# A helical minibinder against a SUI1 domain-containing protein

The starting design is a 77-residue helical minibinder, and the modeling finds no dependable placement for it on its target, a SUI1 domain-containing protein. The target sequence given here may be just one domain of that protein.

Target sequence: MAKKAASFAALGGLVFSTDAGRHCPDCRQPVDACTCKQTVIPAGDGIARVRRESKGRGGKTVTTITGVPLAEDALKDLATTLKKRCGTGGALKDGIIEIQGDHVELLLAELIKHGFKAKKSGG

Starting design: GNHNEYEEREEKMDIFMDLMEEANPELKKEAKKRGKSIDEVMDLSSKYYQMFMDGDYDEAIEGFKKDREELMEEIKQ

Folding the sequences together gives this model.
């Protein structure tokens, strides 16, 4: 048996990558269906929608962002960035970013700057 | 009589939003006057805004009142 390359190369060419072709060794899903390396992204058409909303009887303005195609962790980071740009408080609940005040134009510009498709949404 | 649960929630939203609209500019103004960052002001607002959105209306209002007073005292030190 000619095993010189396997033994001498410090097993650098060893077959540790077997079974990596069609199935993920961790989750046993086909590579096409494997989600181990992907974050879960909410369903939607991939277009972020920015809407001015009124809250309370006094008609206080908040700005909401829905439909951002990001998983929860990344969406939380985006929400932190956006509220910091607006200089106000905000929240994230059920995939919706809500920022105190009227910031539709600023938030549209920021979303587009970050590479998202974004549009105003209004009644 | 029966209270409209939505009307009560909307009234507390007005109270809470008024509190933040009054407090946040004053906190930011004092922090800038003292050469301090406004990050703590934004973090305070976001903490209690999230609590309010989670349904803990009175807790958010009372907690914000208390913590804003503490933060203002810290800023003025």
């Amino acid at each position: 048996m000619a095993k010189k390359a396997a033994s001498f190369a410090a097993l650098g060419g060893l077959v540790f990558s077997t079974d990596a072709g069609r199935h993920c060794p961790d989750c046993r899903q086909p590579v096409d269906a494997c989600t181990c390396k992907q974050t879960v992204i909410p369903a939607g058409d991939g277009i972020a929608r920015v809407r001015r909303e009124s809250k309370g009887r006094g008609g206080k303005t908040v700005t909401t962002i829905t439909g951002v195609p990001l998983a929860e962790d990344a969406l939380k980071d985006l929400a932190t960035t956006l509220k910091k740009r607006c200089g106000t408080g905000g929240a994230l609940k059920d995939g919706i970013i809500e920022i105190q005040g009227d910031h539709v134009e600023l938030l549209l510009a920021e979303l587009i700057k970050h590479g998202f498709k974004a549009k105003k949404s209004g009644g | 009589g029966n209270h409209n649960e939505y009307e009560e929630r909307e009234e507390k939203m007005d109270i809470f939003m008024d509190l933040m609209e009054e407090a946040n500019p004053e906190l930011k103004k004092e922090a800038k006057k003292r050469g301090k960052s406004i990050d703590e002001v934004m973090d305070l607002s976001s903490k209690y805004y999230q609590m309010f959105m989670d349904g803990d209306y009175d807790e958010a209002i009372e907690g914000f009142k208390k913590d804003r007073e503490e933060l203002m005292e810290e800023i003025k030190q």

Every gain, loss and neutral effect described here is a computational estimate rather than a measurement, as is every structure. Each candidate is built from the parent sequence, the best design up to that point, and compared with it. Replacements are always in the binder.

## The binder's helical surfaces

On this prediction, M17D would make binding weaker. The replacement exchanges a flexible, nonpolar side chain in helix 1 for a short, charged one. Neither version has a reliable position on the target, so the lost nonpolar surface is only a possible cause. M17 stays.

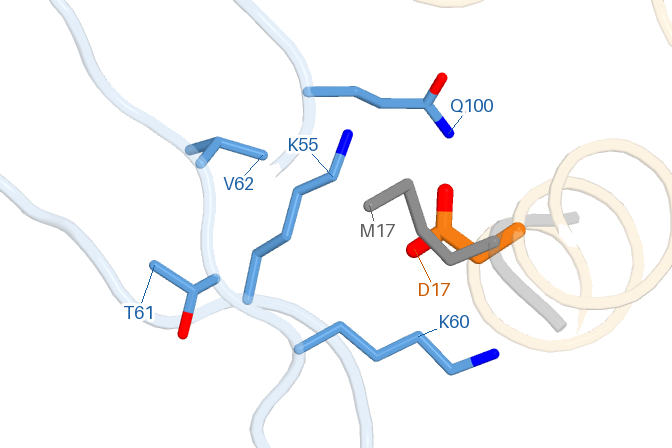
M17D near target K55, K60, V62 and Q100, with the old side chain in gray, the new one in orange and target residues in blue. In every panel, a dashed line is a polar contact in that particular model; the description keeps to bonds found in a majority of the models.

For this binder, D18E in helix 1 together with D39E in helix 2 is predicted to be binding-neutral. Both replacements keep a negative charge and extend it by one methylene group. The placement remains uncertain, and neither is adopted.

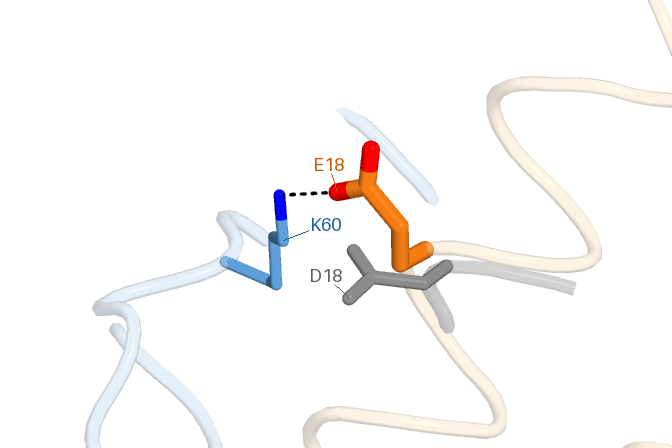
D18E, from the paired replacement, beside target K60.

Should the binder carry E11D and Y49N, its predicted affinity for the target will fall. An acid in helix 1 becomes shorter, and an aromatic ring in helix 2 gives way to a small amide. There are no trustworthy contacts to explain the decline or divide it between them, and the pair is set aside.

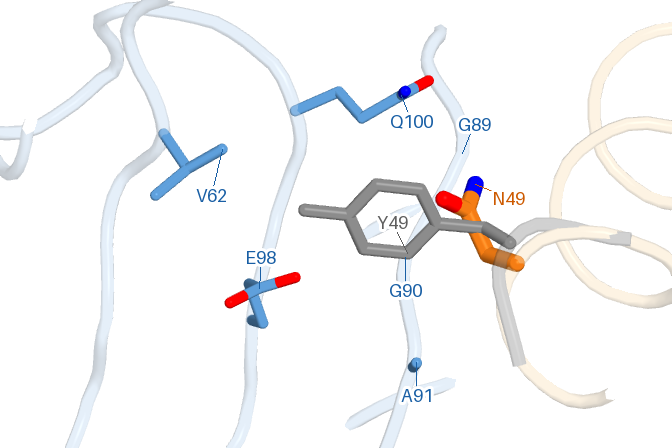
Y49N among target V62, G90, A91, E98 and Q100.

What is modeled next is D18E alone, and it appears to leave binding unaffected. The binder still has no settled position, but either acid seems acceptable at this point in helix 1. The parent sequence keeps aspartate.

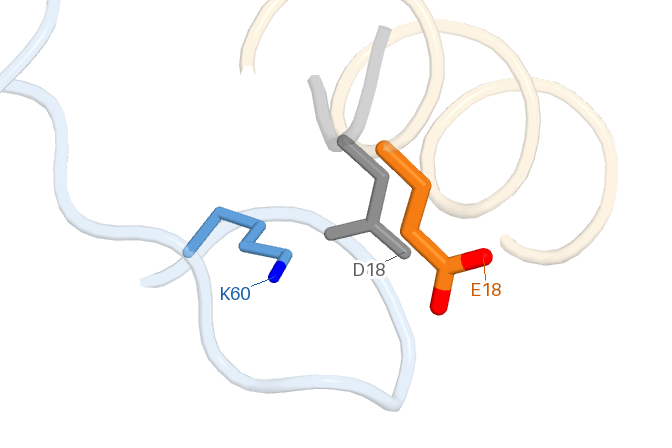
D18E on its own, beside target K60.

E11A with E21M would, on this prediction, weaken binding. Both exchange helix 1 glutamates for nonpolar residues. Less negative charge might suit a lysine-rich target poorly, but neither complex is defined well enough to test that idea. The starting design remains the parent sequence.

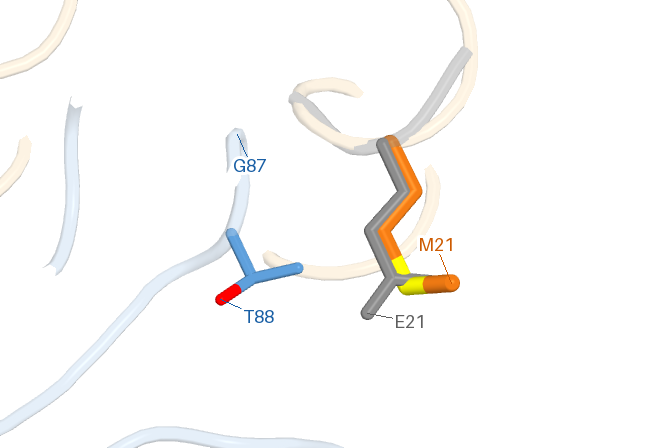
E21M near target G87 and T88, with the old binder laid onto the new pose.

In the model, M20Q helps binding, and this candidate becomes the parent sequence. The binder now takes up a well-defined position, in which Q20 on helix 1 forms a hydrogen bond with Q100 on a target strand. Glutamine has about the reach of methionine but ends in an amide that can both donate and accept hydrogen bonds. Pairing it with the target's amide plausibly helps to fix the binder's orientation.

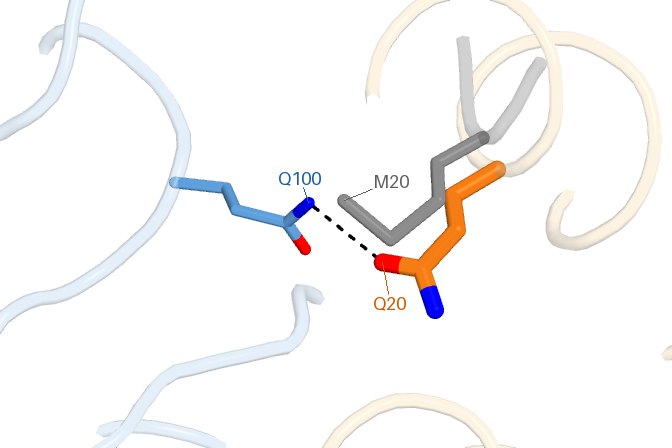
M20Q beside target Q100.

## Around the target's lysines and glycine-rich loops

With both D18N and S46L, the binder's affinity is expected to fall sharply. In the parent sequence, D18 forms a salt bridge with target K60, while S46 on helix 2 lies against target K83 and hydrogen-bonds to it. The candidate removes the charge from one site and the hydroxyl from the other, and it no longer settles into a clear position. Either replacement or both could be responsible, and neither is kept.

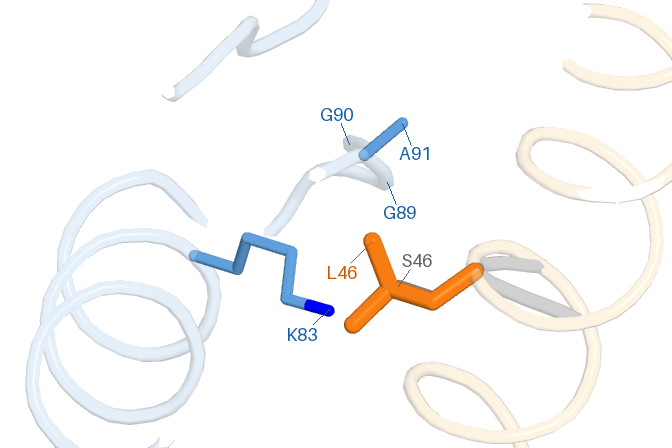
S46L near target K83, G89, G90 and A91, with the variant laid onto the earlier design's pose.

Modeled by itself, E21Q appears to leave binding about where it is. Binder E21 also forms a salt bridge with target K60, whereas Q21 finds no lasting partner. That bridge seems dispensable, perhaps because binder D18 is still there to pair with the same lysine. The parent sequence retains E21.

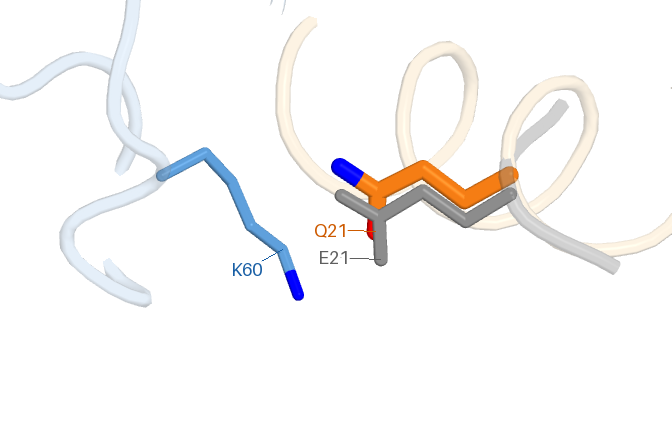
E21Q beside target K60.

On this prediction, S45D would make binding little different. Serine and aspartate at this helix 2 position both only graze target G89 and Q100, so the added charge has no obvious partner. Elsewhere, a hydrogen bond from the backbone of binder M53 to target K93 disappears without evident cost. The replacement is not carried forward.

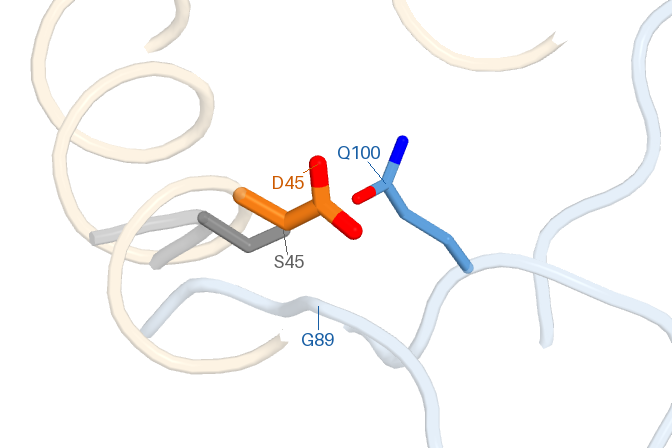
S45D near target G89 and Q100.

For this binder, R9Q with E10Q is computed to be binding-neutral. Position 9, early in helix 1, makes no persistent target contact with either side chain. Binder E10 hydrogen-bonds to the backbone of target G56, while Q10 merely brushes target G56 and R57. This edge of the interface appears tolerant, and the parent sequence is unchanged.

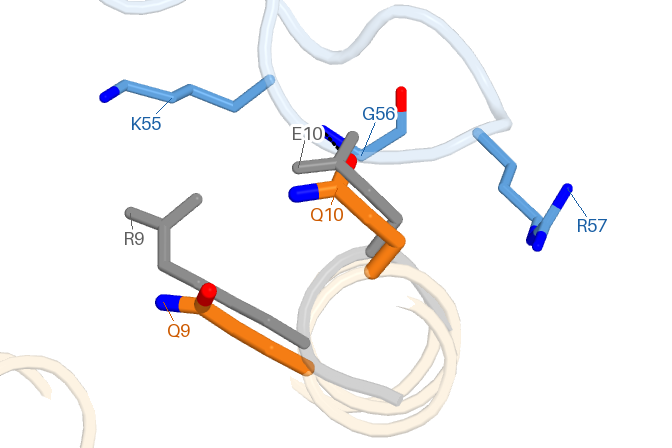
R9Q and E10Q near target K55, G56 and R57.

Should the binder carry K28F, its modeled affinity will drop. K28, toward the far end of helix 1, donates a hydrogen bond to the backbone of G87 in a target loop. A phenyl ring cannot do the same, which may be why the candidate lacks a dependable placement. K28 stays.

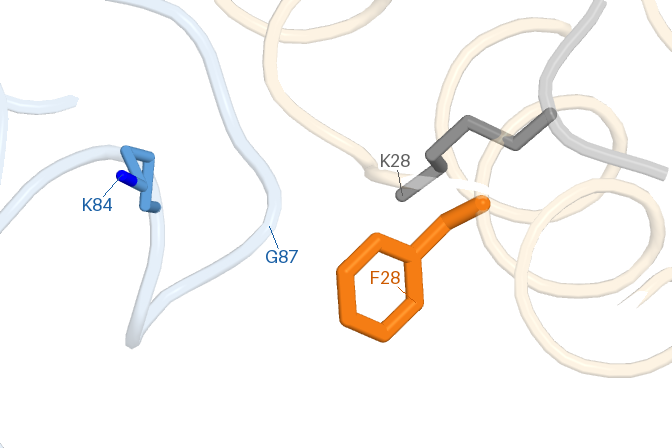
K28F near target K84 and G87.

The replacement modeled in this case is S46Y, and it appears to impair binding. Serine both touches and hydrogen-bonds to target K83, but with tyrosine the complex becomes uncertain. Tyrosine also has a hydroxyl, though at the end of a bulky ring, so the likely difficulty is size. Crowding would fit the earlier candidate containing S46L as well. S46 is retained.

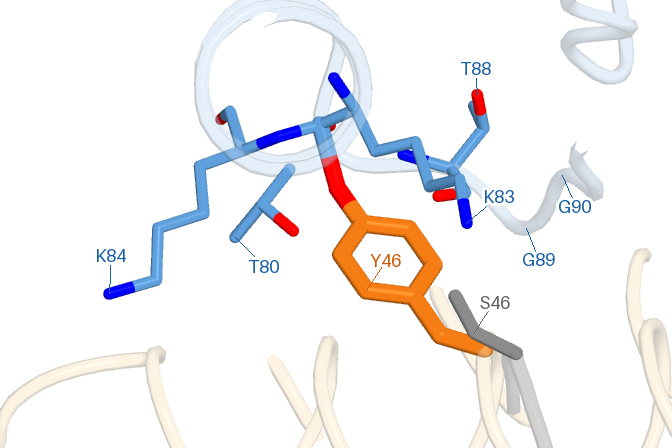
S46Y among target T80, K83, K84, T88, G89 and G90.

E10Q combined with D14A would make predicted binding weaker. In the parent sequence, E10 bonds to the backbone of target G56, and D14, a helical turn along, rests against target G56 and R57 while hydrogen-bonding to the backbone of R57 and G58. Alanine's side chain cannot make such bonds, and the candidate has no secure position. Since E10Q is tolerated alongside R9Q, D14A is the likelier cause, although it is not tested alone. Both are discarded.

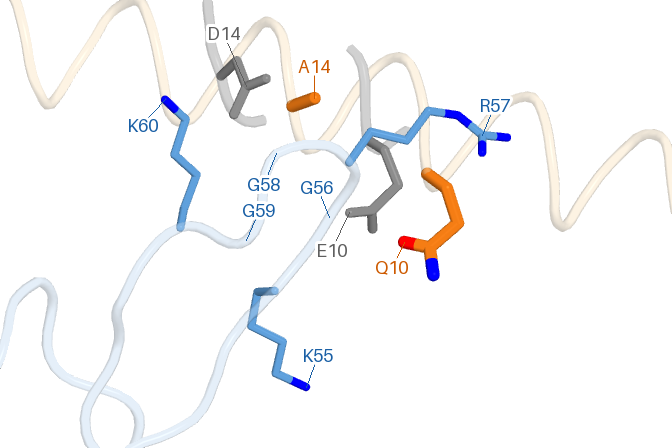
D14A and E10Q along the target segment from K55 to K60.

## The target's strands and the loop at G58

In the calculation, E21D with Y49T greatly hinders binding, and the placement becomes unreliable. Binder Y49 lies across target G90, A91 and Q100 and hydrogen-bonds to target E98. Threonine is probably too short to cover that surface, and its branched side chain is less suited to a helix. E21D, however, also shortens an acid that pairs with target K60, so the loss cannot be assigned to one position. The parent sequence stands.

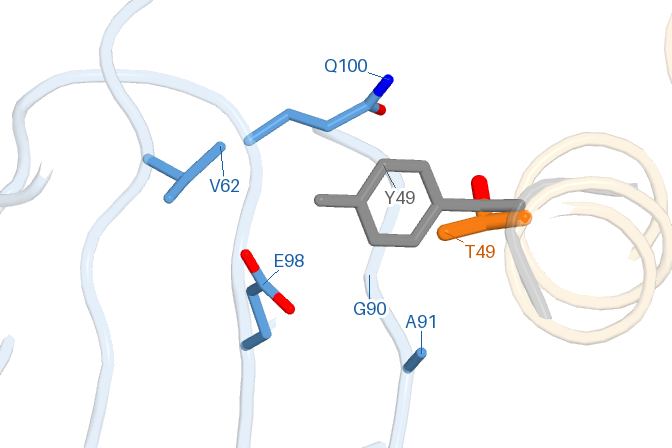
Y49T near target V62, G90, A91, E98 and Q100, with the variant laid onto the earlier design's pose.

If the binder carries R9W and Q50F, its computed affinity will fall steeply. R9 has no regular target partner, but Q50 on helix 2 sits against target A91 and hydrogen-bonds to the backbone of target L92. Phenylalanine could leave that strand backbone without a polar partner. The candidate cannot be placed with confidence, and the large tryptophan may also contribute. Neither replacement is kept.

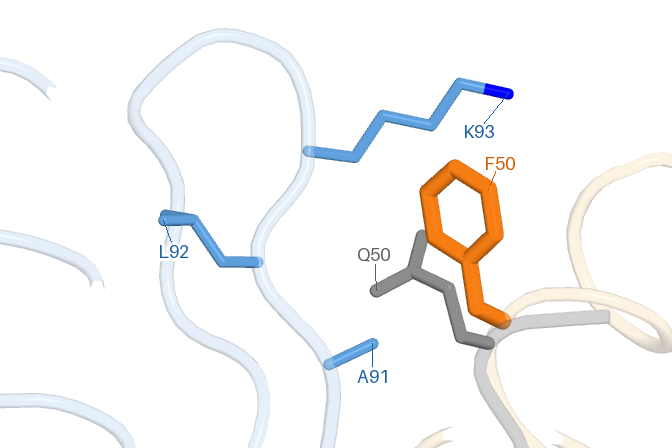
Q50F beside target A91, L92 and K93.

When D14Q and D18N are modeled together, binding appears essentially unaffected. Q14 rests against target G58 without aspartate's bonds to the loop backbone, and N18 holds target K60 by a hydrogen bond in place of a salt bridge. Their neighbors adjust: binder R9 and E10 gain hydrogen bonds to the backbone of target G56 and G58, respectively, and binder M13 shifts from target K55 and G56 to R57.

These new contacts may offset the lost ones. The tolerance of D18N here also points toward S46L as the larger problem in their earlier pairing. The parent sequence keeps both aspartates.

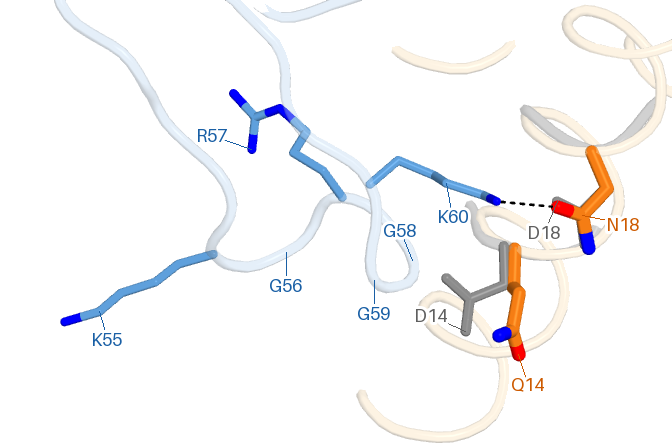
D14Q and D18N along the target segment from K55 to K60.

## The surface around target T88 and Q100

On this prediction, N24R with S45Q would make binding stronger, and both enter the parent sequence. N24 on helix 1 has no sustained contact with the target, whereas the longer R24 lies against target T88 and hydrogen-bonds to T88 and Q100. Q45 remains peripheral, skimming target T88 as well as G89 and Q100. Arginine's reach and hydrogen-bond donors offer a plausible explanation, but the gain belongs to the pair, since neither is tested alone.

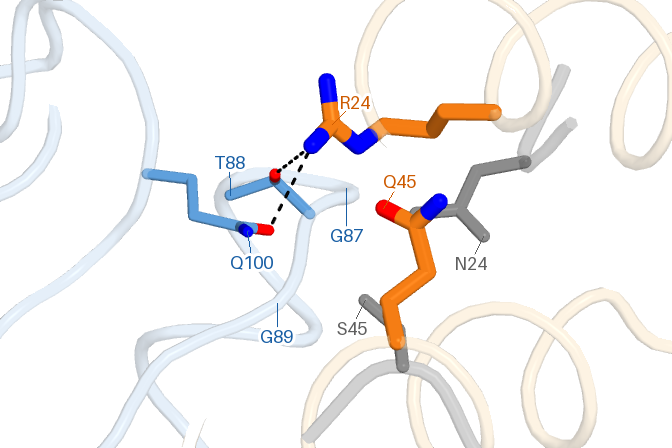
N24R and S45Q near target G87, T88, G89 and Q100.

For this binder, M42I with Y49F is predicted to help binding greatly, and both helix 2 replacements are kept. M42 lies against target K84, G87 and T88, while I42 meets K83, K84 and G87. Compact, less flexible isoleucine may fit well against the nonpolar stems of those lysines. F49 preserves the ring's contacts with target G90, A91 and Q100, and it rests against E98 where tyrosine makes a hydrogen bond.

Binder R24 also loses its hydrogen bond to target T88. A large gain despite these lost bonds suggests that nonpolar fit matters more here, although the share of each replacement is unknown. The value of a ring at position 49 is consistent with the poorer predictions for the candidates containing Y49N and Y49T.

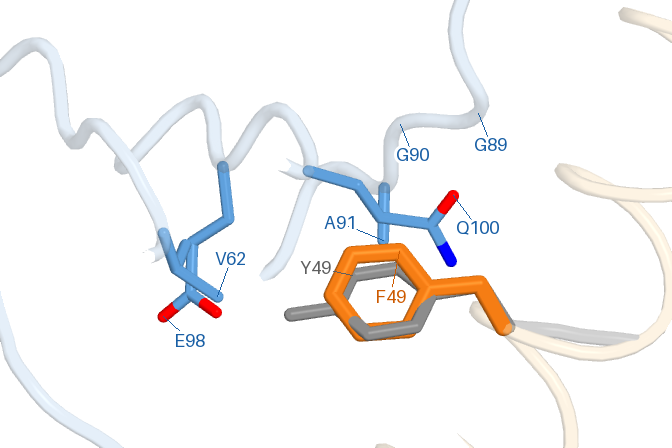
Y49F among target V62, G89, G90, A91, E98 and Q100.

## The interface as a whole

The best design overall carries M20Q, N24R, M42I, S45Q and Y49F. It is predicted to bind far better than the starting design, and its interface is modeled with confidence.

Final design: GNHNEYEEREEKMDIFMDLQEEARPELKKEAKKRGKSIDEVIDLQSKYFQMFMDGDYDEAIEGFKKDREELMEEIKQ

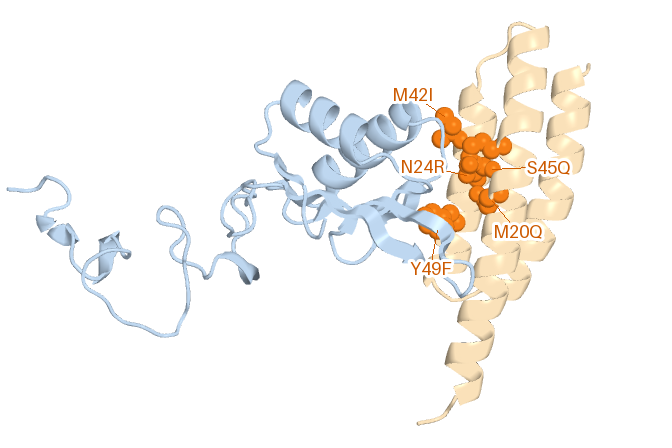
The whole final complex, with the target in pale blue, the binder in pale orange and the side chains that differ from the start as orange spheres.

Along helix 1, the predictions favor polar side chains that reach the target's loop backbones and Q100. Glutamine at binder position 20 is the one individually demonstrated predicted gain. R24, favored together with Q45, joins it at target Q100, and K28 donates a hydrogen bond to the backbone of target G87. Binder E10, M13 and D14 engage the target segment from K55 to G58, and M17 supplies nonpolar contact with target K60 and Q100. Binder D18 and E21 pair with target K60, although each can give way to an amide in a candidate that keeps the other acid.

Along helix 2, the predictions favor nonpolar isoleucine at position 42 together with phenylalanine at 49, a small hydrogen-bonding serine at 46, and probably an amide at 50 for the backbone of target L92. In the final model, S46 bonds to both target K83 and the backbone of G90. At the flanks, binder D39 touches target K84, while the M53 backbone and the charge of D54 hold target K93.

The predictions argue against aspartate at binder position 17, phenylalanine at 28 and bulk at 46. With less certainty, because the evidence comes from pairs, they also disfavor alanine at 14, loss of the ring at 49 and phenylalanine at 50. What they favor overall is a binder that offers hydrogen-bonding partners to the target's exposed backbone, sets a compact nonpolar side chain beside target K83 and K84, and lays an aromatic ring over target G90 and A91.